Substitutions in a minibinder against a lipocalin family protein

The target was a lipocalin family protein from a Flavobacteriaceae bacterium.

Target sequence: MRKFSYLLVVLFSFFMLSCSRDEDNKTNVPAQPQQLDNVVGNWALVEMRMKGNITVGGGSPTPIDMQVPLTSCEKKTITTFLPDGTGSTEVWAAASGTCDKLKEGNITYTFDKNTRVLIMTLGSETSRSIVRKLTNTEMETEENVVSQEVGGVTFTGTVYSKVKKF

Starting binder sequence: QRSRNPNFFSAMFLEFIAAFMKKLQEALEKLRKANGGNDDGDSIDILRFALYKAMEKLEDDGDPVPELADVVIKIVARQ

Backbone model:
Amino acid sequence: MRKFSYLLVVLFSFFMLSCSRDEDNKTNVPAQPQQLDNVVGNWALVEMRMKGNITVGGGSPTPIDMQVPLTSCEKKTITTFLPDGTGSTEVWAAASGTCDKLKEGNITYTFDKNTRVLIMTLGSETSRSIVRKLTNTEMETEENVVSQEVGGVTFTGTVYSKVKKF
Amino acid sequence: QRSRNPNFFSAMFLEFIAAFMKKLQEALEKLRKANGGNDDGDSIDILRFALYKAMEKLEDDGDPVPELADVVIKIVARQ
């Protein structure tokens, strides 16, 4: 309930203070990036990158910055956003040696077209990401993750995802 | 509340890492037992062999995933 993102917003605001210096250098020839005002659609995962630190058990953090290998199994992962703020997701992976659905269910979501913040809820889990690119065919998102733990493995850093509309 | 919003997709990769580390630990234990319980086997050959066996089990019928192996090697080296 409390909005503890104020510190993160303040930090990002400092980065934005300097962007106005080069306004006059823009030309009309380069196409402006298309940025849609809604995420409605069916989206398939095509790329994922993780940059941050991995910790196993109580060991020392190990920096990573890598494209996550995605087989045809992980690429079955889809997320659907409906106009009414609901949708669904299925997350697939082959980590167990067979292609299994790790996670699925109905989601609710909000997308703020001005801040580009996408909030998704699946059961009791809520994710908060920033939509950096949103066209008729592609969406790229960025999410800061703090201490996500699976199987004794903990990640803290940024997850970058690219999905394609189908 | 200490848990931050989890990324739904990154769970697939963290499960890969966790499964890989478990297989590596199992392979190292088998090698230690085969070597008469000698736990002075910290050679790169033992680690390389355990890594290949763990990758082989995760990738059932494919080539090893070099990027994943590199991450695991870095994690082990920082222990």

All structures and effects on binding are computed estimates, untested by experiment.

The first candidate carried p.Pro6Ala and p.Leu28Lys. Binder Pro6, in a loop before helix 1, rested against target Glu125, while Leu28 made no lasting contact. The candidate outperformed the starting binder in silico by a wide margin and became the working design. The pose shifted, and Ala6 added packing on target Gln148 and a backbone hydrogen bond with Thr126. Alanine has the amide hydrogen that proline lacks, which may explain this, although Lys28, away from the interface, could also have contributed.

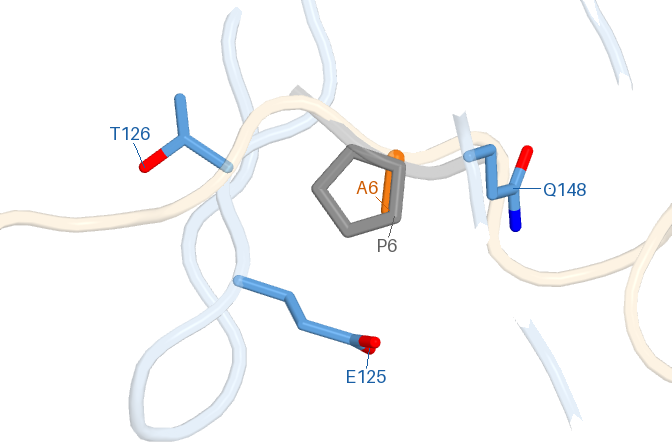
The p.Pro6Ala site beside target Glu125, Thr126 and Gln148, with the old side chain gray, the new one orange and target residues blue. Only one of the repeated predictions is pictured each time, with dashes for its possible hydrogen bonds; the text follows the consensus of the predictions, so the two can differ.

Next came p.Leu14Tyr, p.Lys74Arg and p.Gln79Glu. Leu14 in helix 1 lay against target Gln148, Val150 and Phe155, whereas Lys74 only grazed Thr62 and Gln79 brushed Val56, Gly59 and Ser60. This combination severely underperformed the working design in silico. No reliable pose emerged, so crowding by tyrosine remained only a guess.

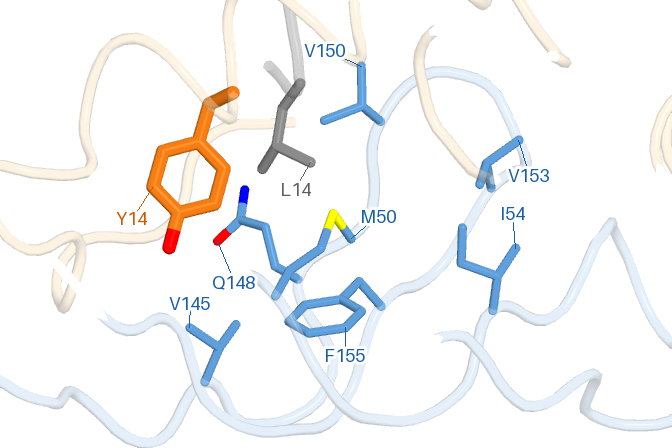
The p.Leu14Tyr site with target Gln148, Val150 and Phe155.

Substitutions p.Ala11Ser and p.Ile17Leu altered helix 1, where Ala11 skimmed the target around Leu102 and Ile17 met Val153. In silico the candidate matched the working design and was not kept. Ser11 stayed marginal and Leu17 added target Ile54, suggesting that both sites accept conservative changes.

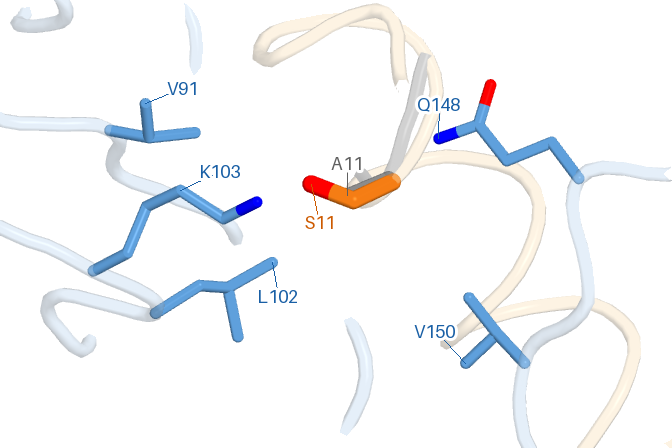
The p.Ala11Ser site near target Leu102, Lys103 and Gln148.

Another candidate combined p.Ala6Ser, p.Met12Val and p.Asp61Gly. Ala6 held target Glu125, Thr126 and Gln148, Met12 reached Leu45, Met48, Glu74 and Thr77, and Asp61 had no stable partner. It underperformed heavily in silico. Ser6 lost target Glu125, the shorter Val12 touched only Glu74 and Ala93, and the pose moved, costing helix 3 part of its hydrophobic packing. No single substitution could be blamed.

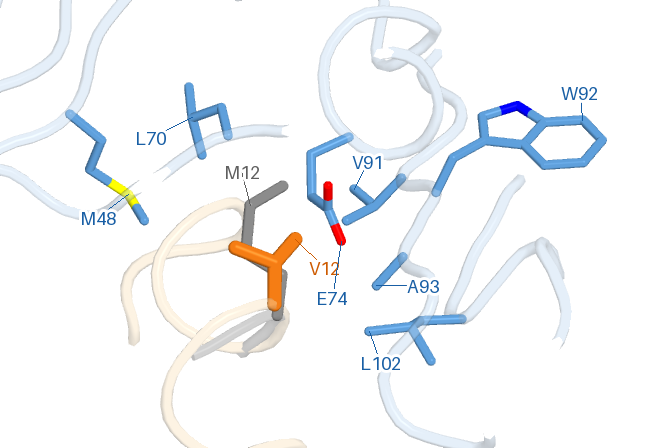
The p.Met12Val site with target Met48, Glu74 and Ala93.

Substitutions p.Ser10Met and p.Gln79Phe followed. Ser10 in helix 1 sat against target Met50 and Val159 and hydrogen-bonded to Gln148, while terminal Gln79 lightly touched the region around Gly59. The pair greatly underperformed in silico. Met10 reached target Phe155 but gave up the hydrogen bond, and Phe79 found no steady partner. A small polar side chain may suit position 10 better than extra nonpolar bulk.

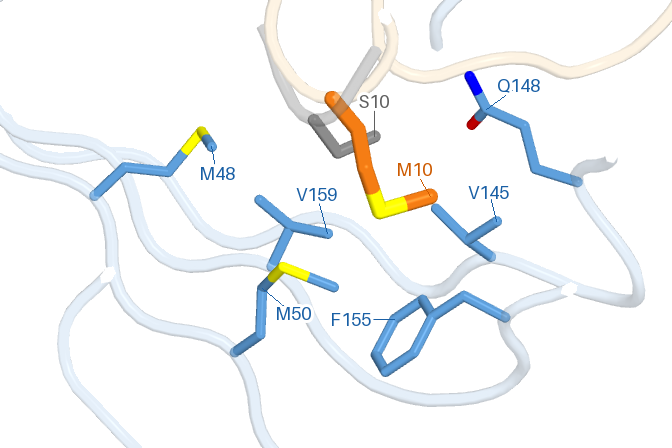
The p.Ser10Met site among target Met50, Gln148, Phe155 and Val159.

The next candidate brought together p.Glu15Ala, p.Phe16Arg and p.Asp60Leu. Glu15 leaned on target Leu102 and Val150, Phe16 grazed Ala95, and loop residue Asp60 had no regular contact. It outperformed the working design in silico and replaced it. Ala15 kept target Leu102, Arg16 formed a salt bridge with Glu74 and a hydrogen bond to the Pro69 backbone, and Leu60 settled on Ala94, Thr98 and Cys99. Charge pairing and new nonpolar contact both plausibly helped, though their shares were unresolved.

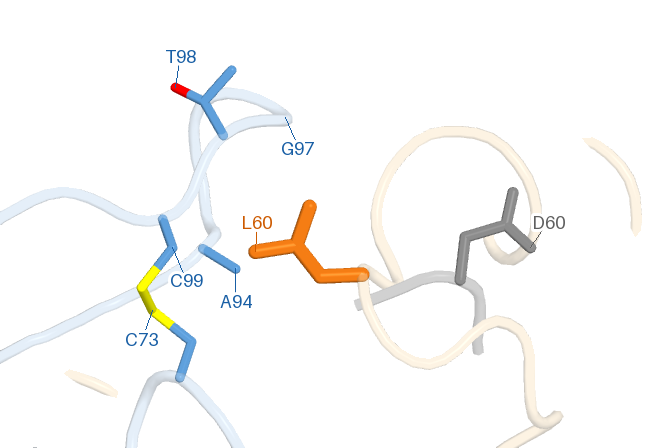
The p.Asp60Leu site near target Ala94, Thr98 and Cys99, with the old binder overlaid on the new pose.

With p.Asn5His and p.Ala6Val, the changes fell in the N-terminal loop, where Asn5 brushed target Thr126 and Ala6 bonded to its backbone. Performance in silico was essentially unchanged, and neither was retained. His5 packed against target Thr126 and Val6 preserved alanine's contacts, consistent with the backbone mattering most here.

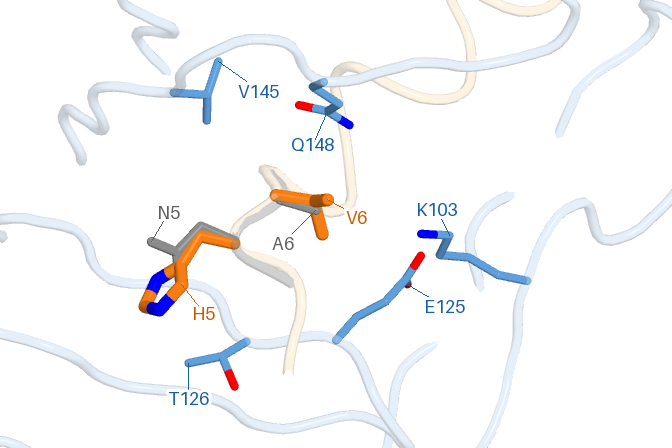
The p.Ala6Val and p.Asn5His sites beside target Glu125, Thr126 and Gln148.

Substitutions p.Ser10Tyr and p.Asp61His replaced the serine bonded to target Gln148 and an aspartate that now hydrogen-bonded to target Ser72. The candidate underperformed in silico. Tyr10 spread onto target Met48 and Val145 and His61 met Gly97, but both original residues' hydrogen bonds vanished. So did the N-terminal loop's bonds to target Ser124 and Thr126, perhaps because the ring displaced that loop.

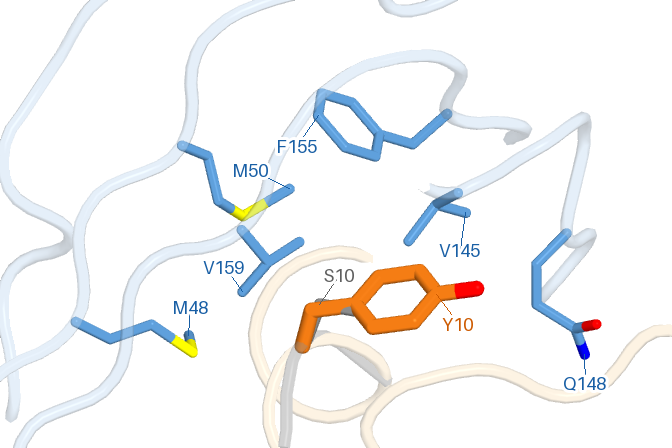
The p.Ser10Tyr site with target Met48, Met50, Val145 and Gln148.

In the candidate with p.Arg16Lys and p.Leu58Arg, the outgoing Arg16 had engaged target Glu74 and Pro69, and Leu58 in helix 2 had skimmed Ala94, Ala95 and Gly97. It ran level with the working design in silico and was set aside. Lys16 kept the salt bridge, suggesting that either positive side chain can serve. Arg58 bonded to the backbone of target Ala94 and Ala95 without net benefit.

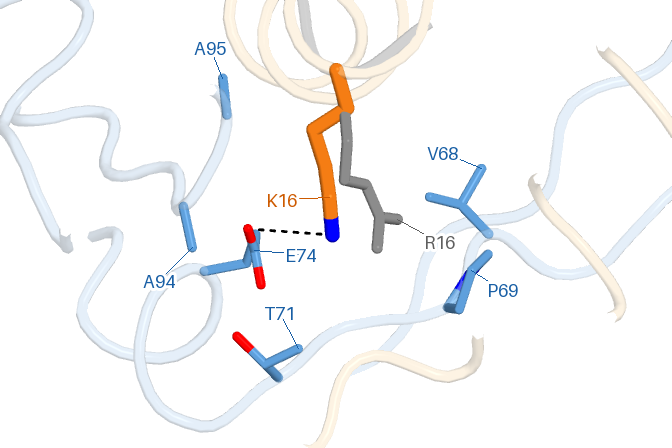
The p.Arg16Lys site near target Pro69, Glu74 and Ala95.

Substitutions p.Met12Val, p.Val71Leu and p.Arg78Lys were then combined. Met12 filled the patch around target Leu45, Met48 and Val91. In helix 3, Val71 touched target Ile64 and Met66, and Arg78 lay on Thr62 and bonded to the Pro61 backbone. No clear difference appeared in silico, so the working design stood. Val12 again contacted only target Glu74 and Ala93, Leu71 lost Met66, and Lys78 added packing and a backbone bond with Ser60. Either valine was tolerable at position 12 or gains elsewhere offset it.

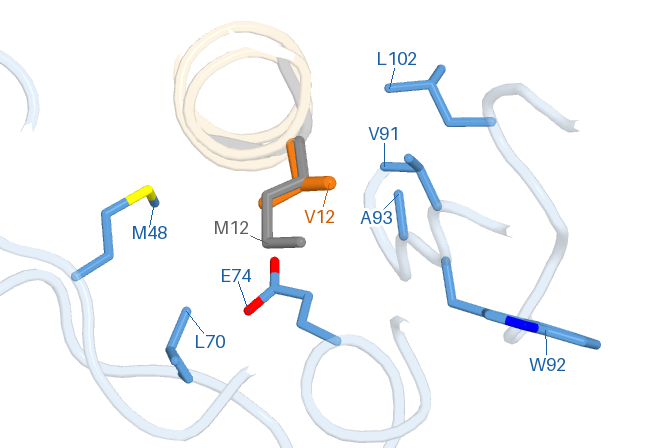
The p.Met12Val site with target Met48, Glu74, Val91 and Ala93.

A further candidate carried p.Arg4Pro, p.Phe8Pro and p.Asp61Gly. Arg4 made backbone bonds with target Ser124 and Thr126, Phe8 covered Met120, Leu122, Glu125 and Ser127, and Asp61 bonded to Ser72. The candidate held even in silico and was not adopted. Yet the hydrogen bonds at positions 4 and 61 disappeared, and Pro8 kept only target Met120. The contacts did not explain this tolerance.

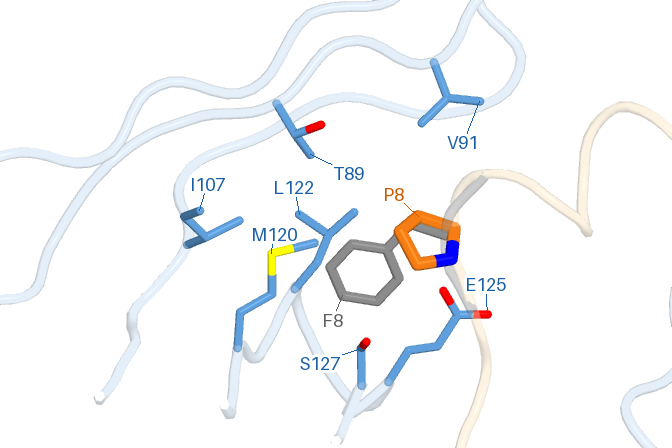
The p.Phe8Pro site beside target Met120, Leu122, Glu125 and Ser127.

Substitutions p.Ser10Trp and p.Ala11Trp replaced the serine bonded to target Gln148 and its neighbor, which grazed Leu102, Lys103, Gln148 and Val150. In silico, this candidate underperformed by a large margin. Both rings found packing partners, but the Gln148 hydrogen bond was lost, along with the bonds from binder Ser3 and Arg4. As with tyrosine, bulk may have pushed the N-terminal loop away.

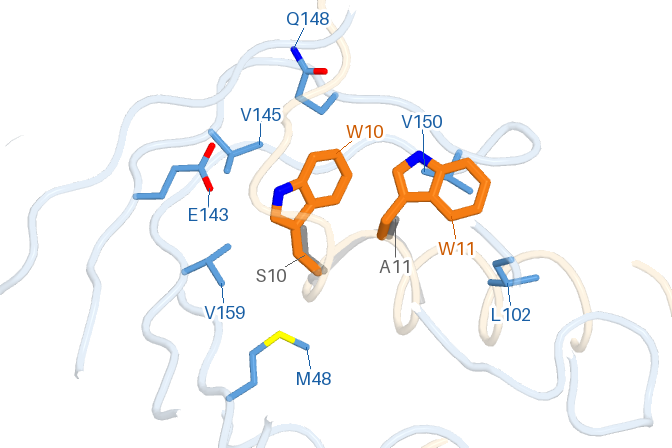
The p.Ser10Trp and p.Ala11Trp sites among target Leu102, Val145, Gln148 and Val150.

The following candidate contained p.Arg2Lys, p.Phe13Lys and p.Ala18Leu. Arg2 brushed target Ser124, Phe13 rested on Met50, Met66 and Val68, and Ala18 sat against Gly151. It underperformed sharply in silico and yielded no dependable pose. A charge in phenylalanine's hydrophobic site, or a large side chain where alanine fitted closely, could each have been responsible.

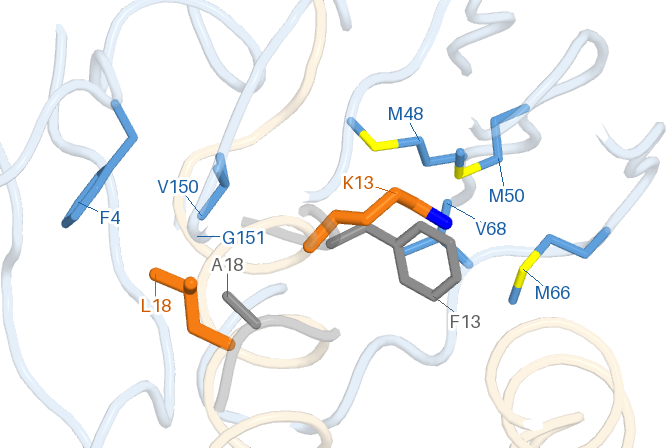
The p.Phe13Lys and p.Ala18Leu sites with target Met50, Met66, Val68 and Gly151.

Substitutions p.Phe8Tyr, p.Leu14Gln and p.Lys74Arg came next. Phe8 occupied the patch around target Met120, Leu14 met Gln148, Val150, Val153 and Phe155, and Lys74 skimmed Thr62. The result was severe underperformance in silico, with no trustworthy pose. Position 14 may need an aliphatic side chain, but both of its replacements were accompanied by p.Lys74Arg, leaving the cause open.

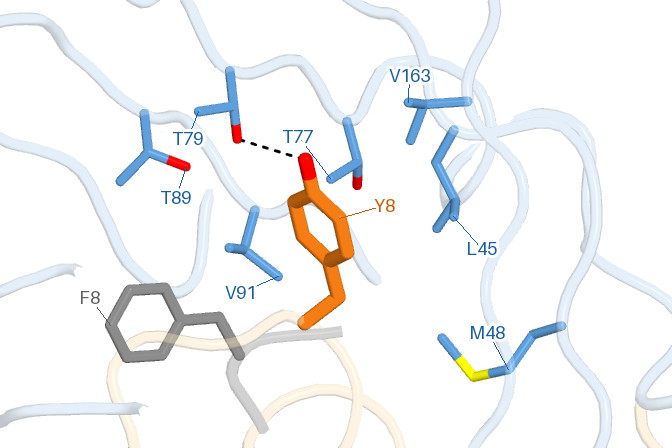
The p.Phe8Tyr site with target Thr79, Thr89 and Val91.

Another pairing was p.Glu59Gly with p.Arg78Lys. Loop residue Glu59 grazed target Thr71, and Arg78 contacted Pro61 and Thr62. This candidate outperformed in silico and became the working design. Lys78 kept the backbone bond to target Pro61 and lay along Ser60, Pro61 and Thr62. Gly59 made no steady contact, but binder Leu58 gained target Ala94 as Leu60 traded it for Pro69. Glycine may have let the loop settle, since Lys78 had brought no net gain in its earlier combination.

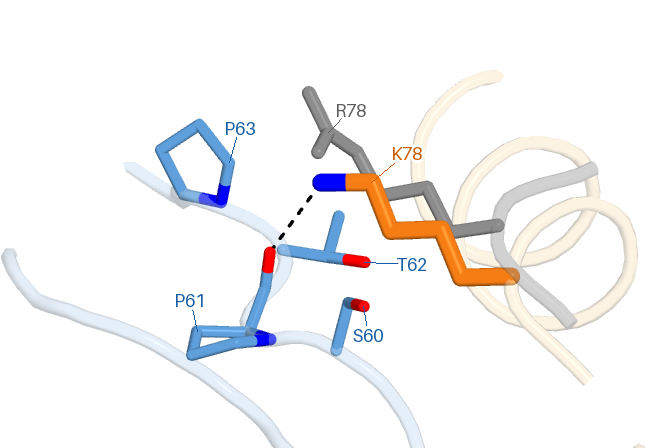
The p.Arg78Lys site along target Ser60, Pro61 and Thr62.

Substitutions p.Gln1Arg, p.Phe13Leu and p.Ile75Phe changed a terminal residue without stable contacts, the ring on target Met50 and Val68, and the helix 3 residue against Ile54, Val56 and Thr62. The candidate underperformed in silico. Leu13 kept the same partners, but Phe75 exchanged target Ile54 and Thr62 for Gly57, and binder Met21 lost target Val56. The aromatic ring may have fitted this strand surface less well than isoleucine.

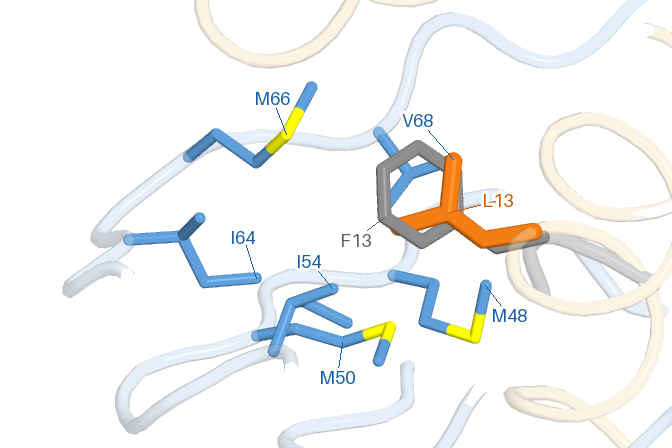
The p.Phe13Leu site with target Met50 and Val68.

With p.Gln1Ala and p.Met12Gln, the free terminus changed along with the methionine spanning target Leu45, Met48, Glu74, Thr77 and Val91. In silico the pair underperformed the working design. Gln12 hydrogen-bonded to target Thr77 and the Trp92 backbone but lost Leu45 and Met48, and binder Leu58 and Leu60 shed contacts. Because valine also lost those partners yet was once tolerated, polarity in a largely hydrophobic site seemed the likelier cost.

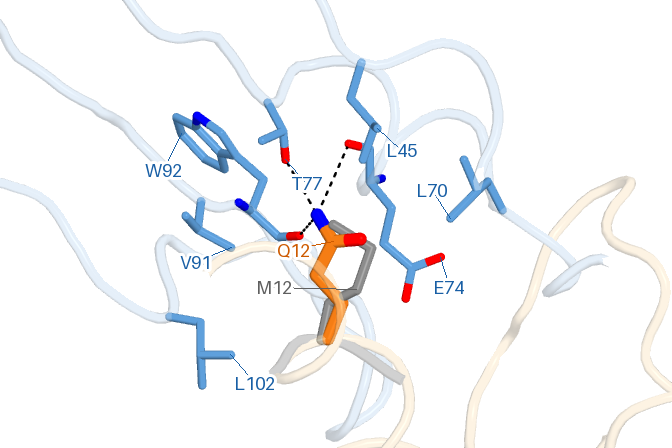
The p.Met12Gln site among target Leu45, Thr77, Val91 and Trp92.

The best design overall carried p.Pro6Ala, p.Glu15Ala, p.Phe16Arg, p.Leu28Lys, p.Glu59Gly, p.Asp60Leu and p.Arg78Lys. It far outperformed the starting binder in silico, with a confidently predicted interface.

Final binder sequence: QRSRNANFFSAMFLARIAAFMKKLQEAKEKLRKANGGNDDGDSIDILRFALYKAMEKLGLDGDPVPELADVVIKIVAKQ

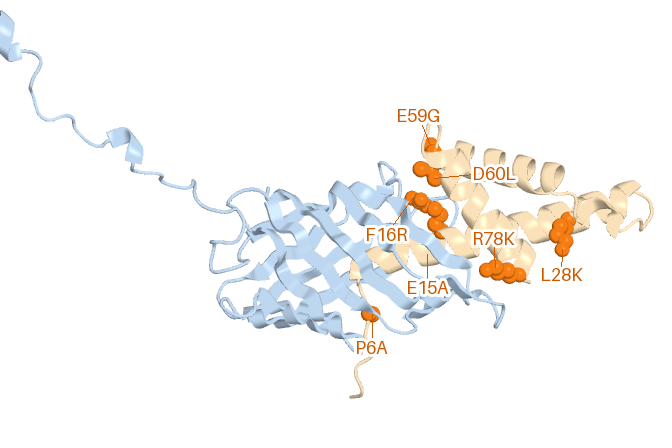
The final complex, with the target pale blue, the binder pale orange and side chains that differ from the start as orange spheres.

For this target, the predictions favored a hydrophobic face on binder helix 1, with Phe9 and Met12 near target Leu45, Phe13 on Met50 and Val68, and Leu14 on Val150 and Phe155. They also favored a small polar Ser10 bonded to target Gln148, arginine or lysine at binder position 16 opposite target Glu74, and alanine or valine at binder position 6, pairing its backbone with target Thr126. Further along the binder, the preferred combination had a flexible Gly59, a nonpolar Leu60, an aliphatic Ile75 on target Ile54 and Val56, and Lys78 beside target Pro61. The predictions argued against bulk at binder position 10 and, more tentatively, against polar side chains at 12, 13 and 14 or an aromatic ring at 75, although each was tested only alongside other substitutions.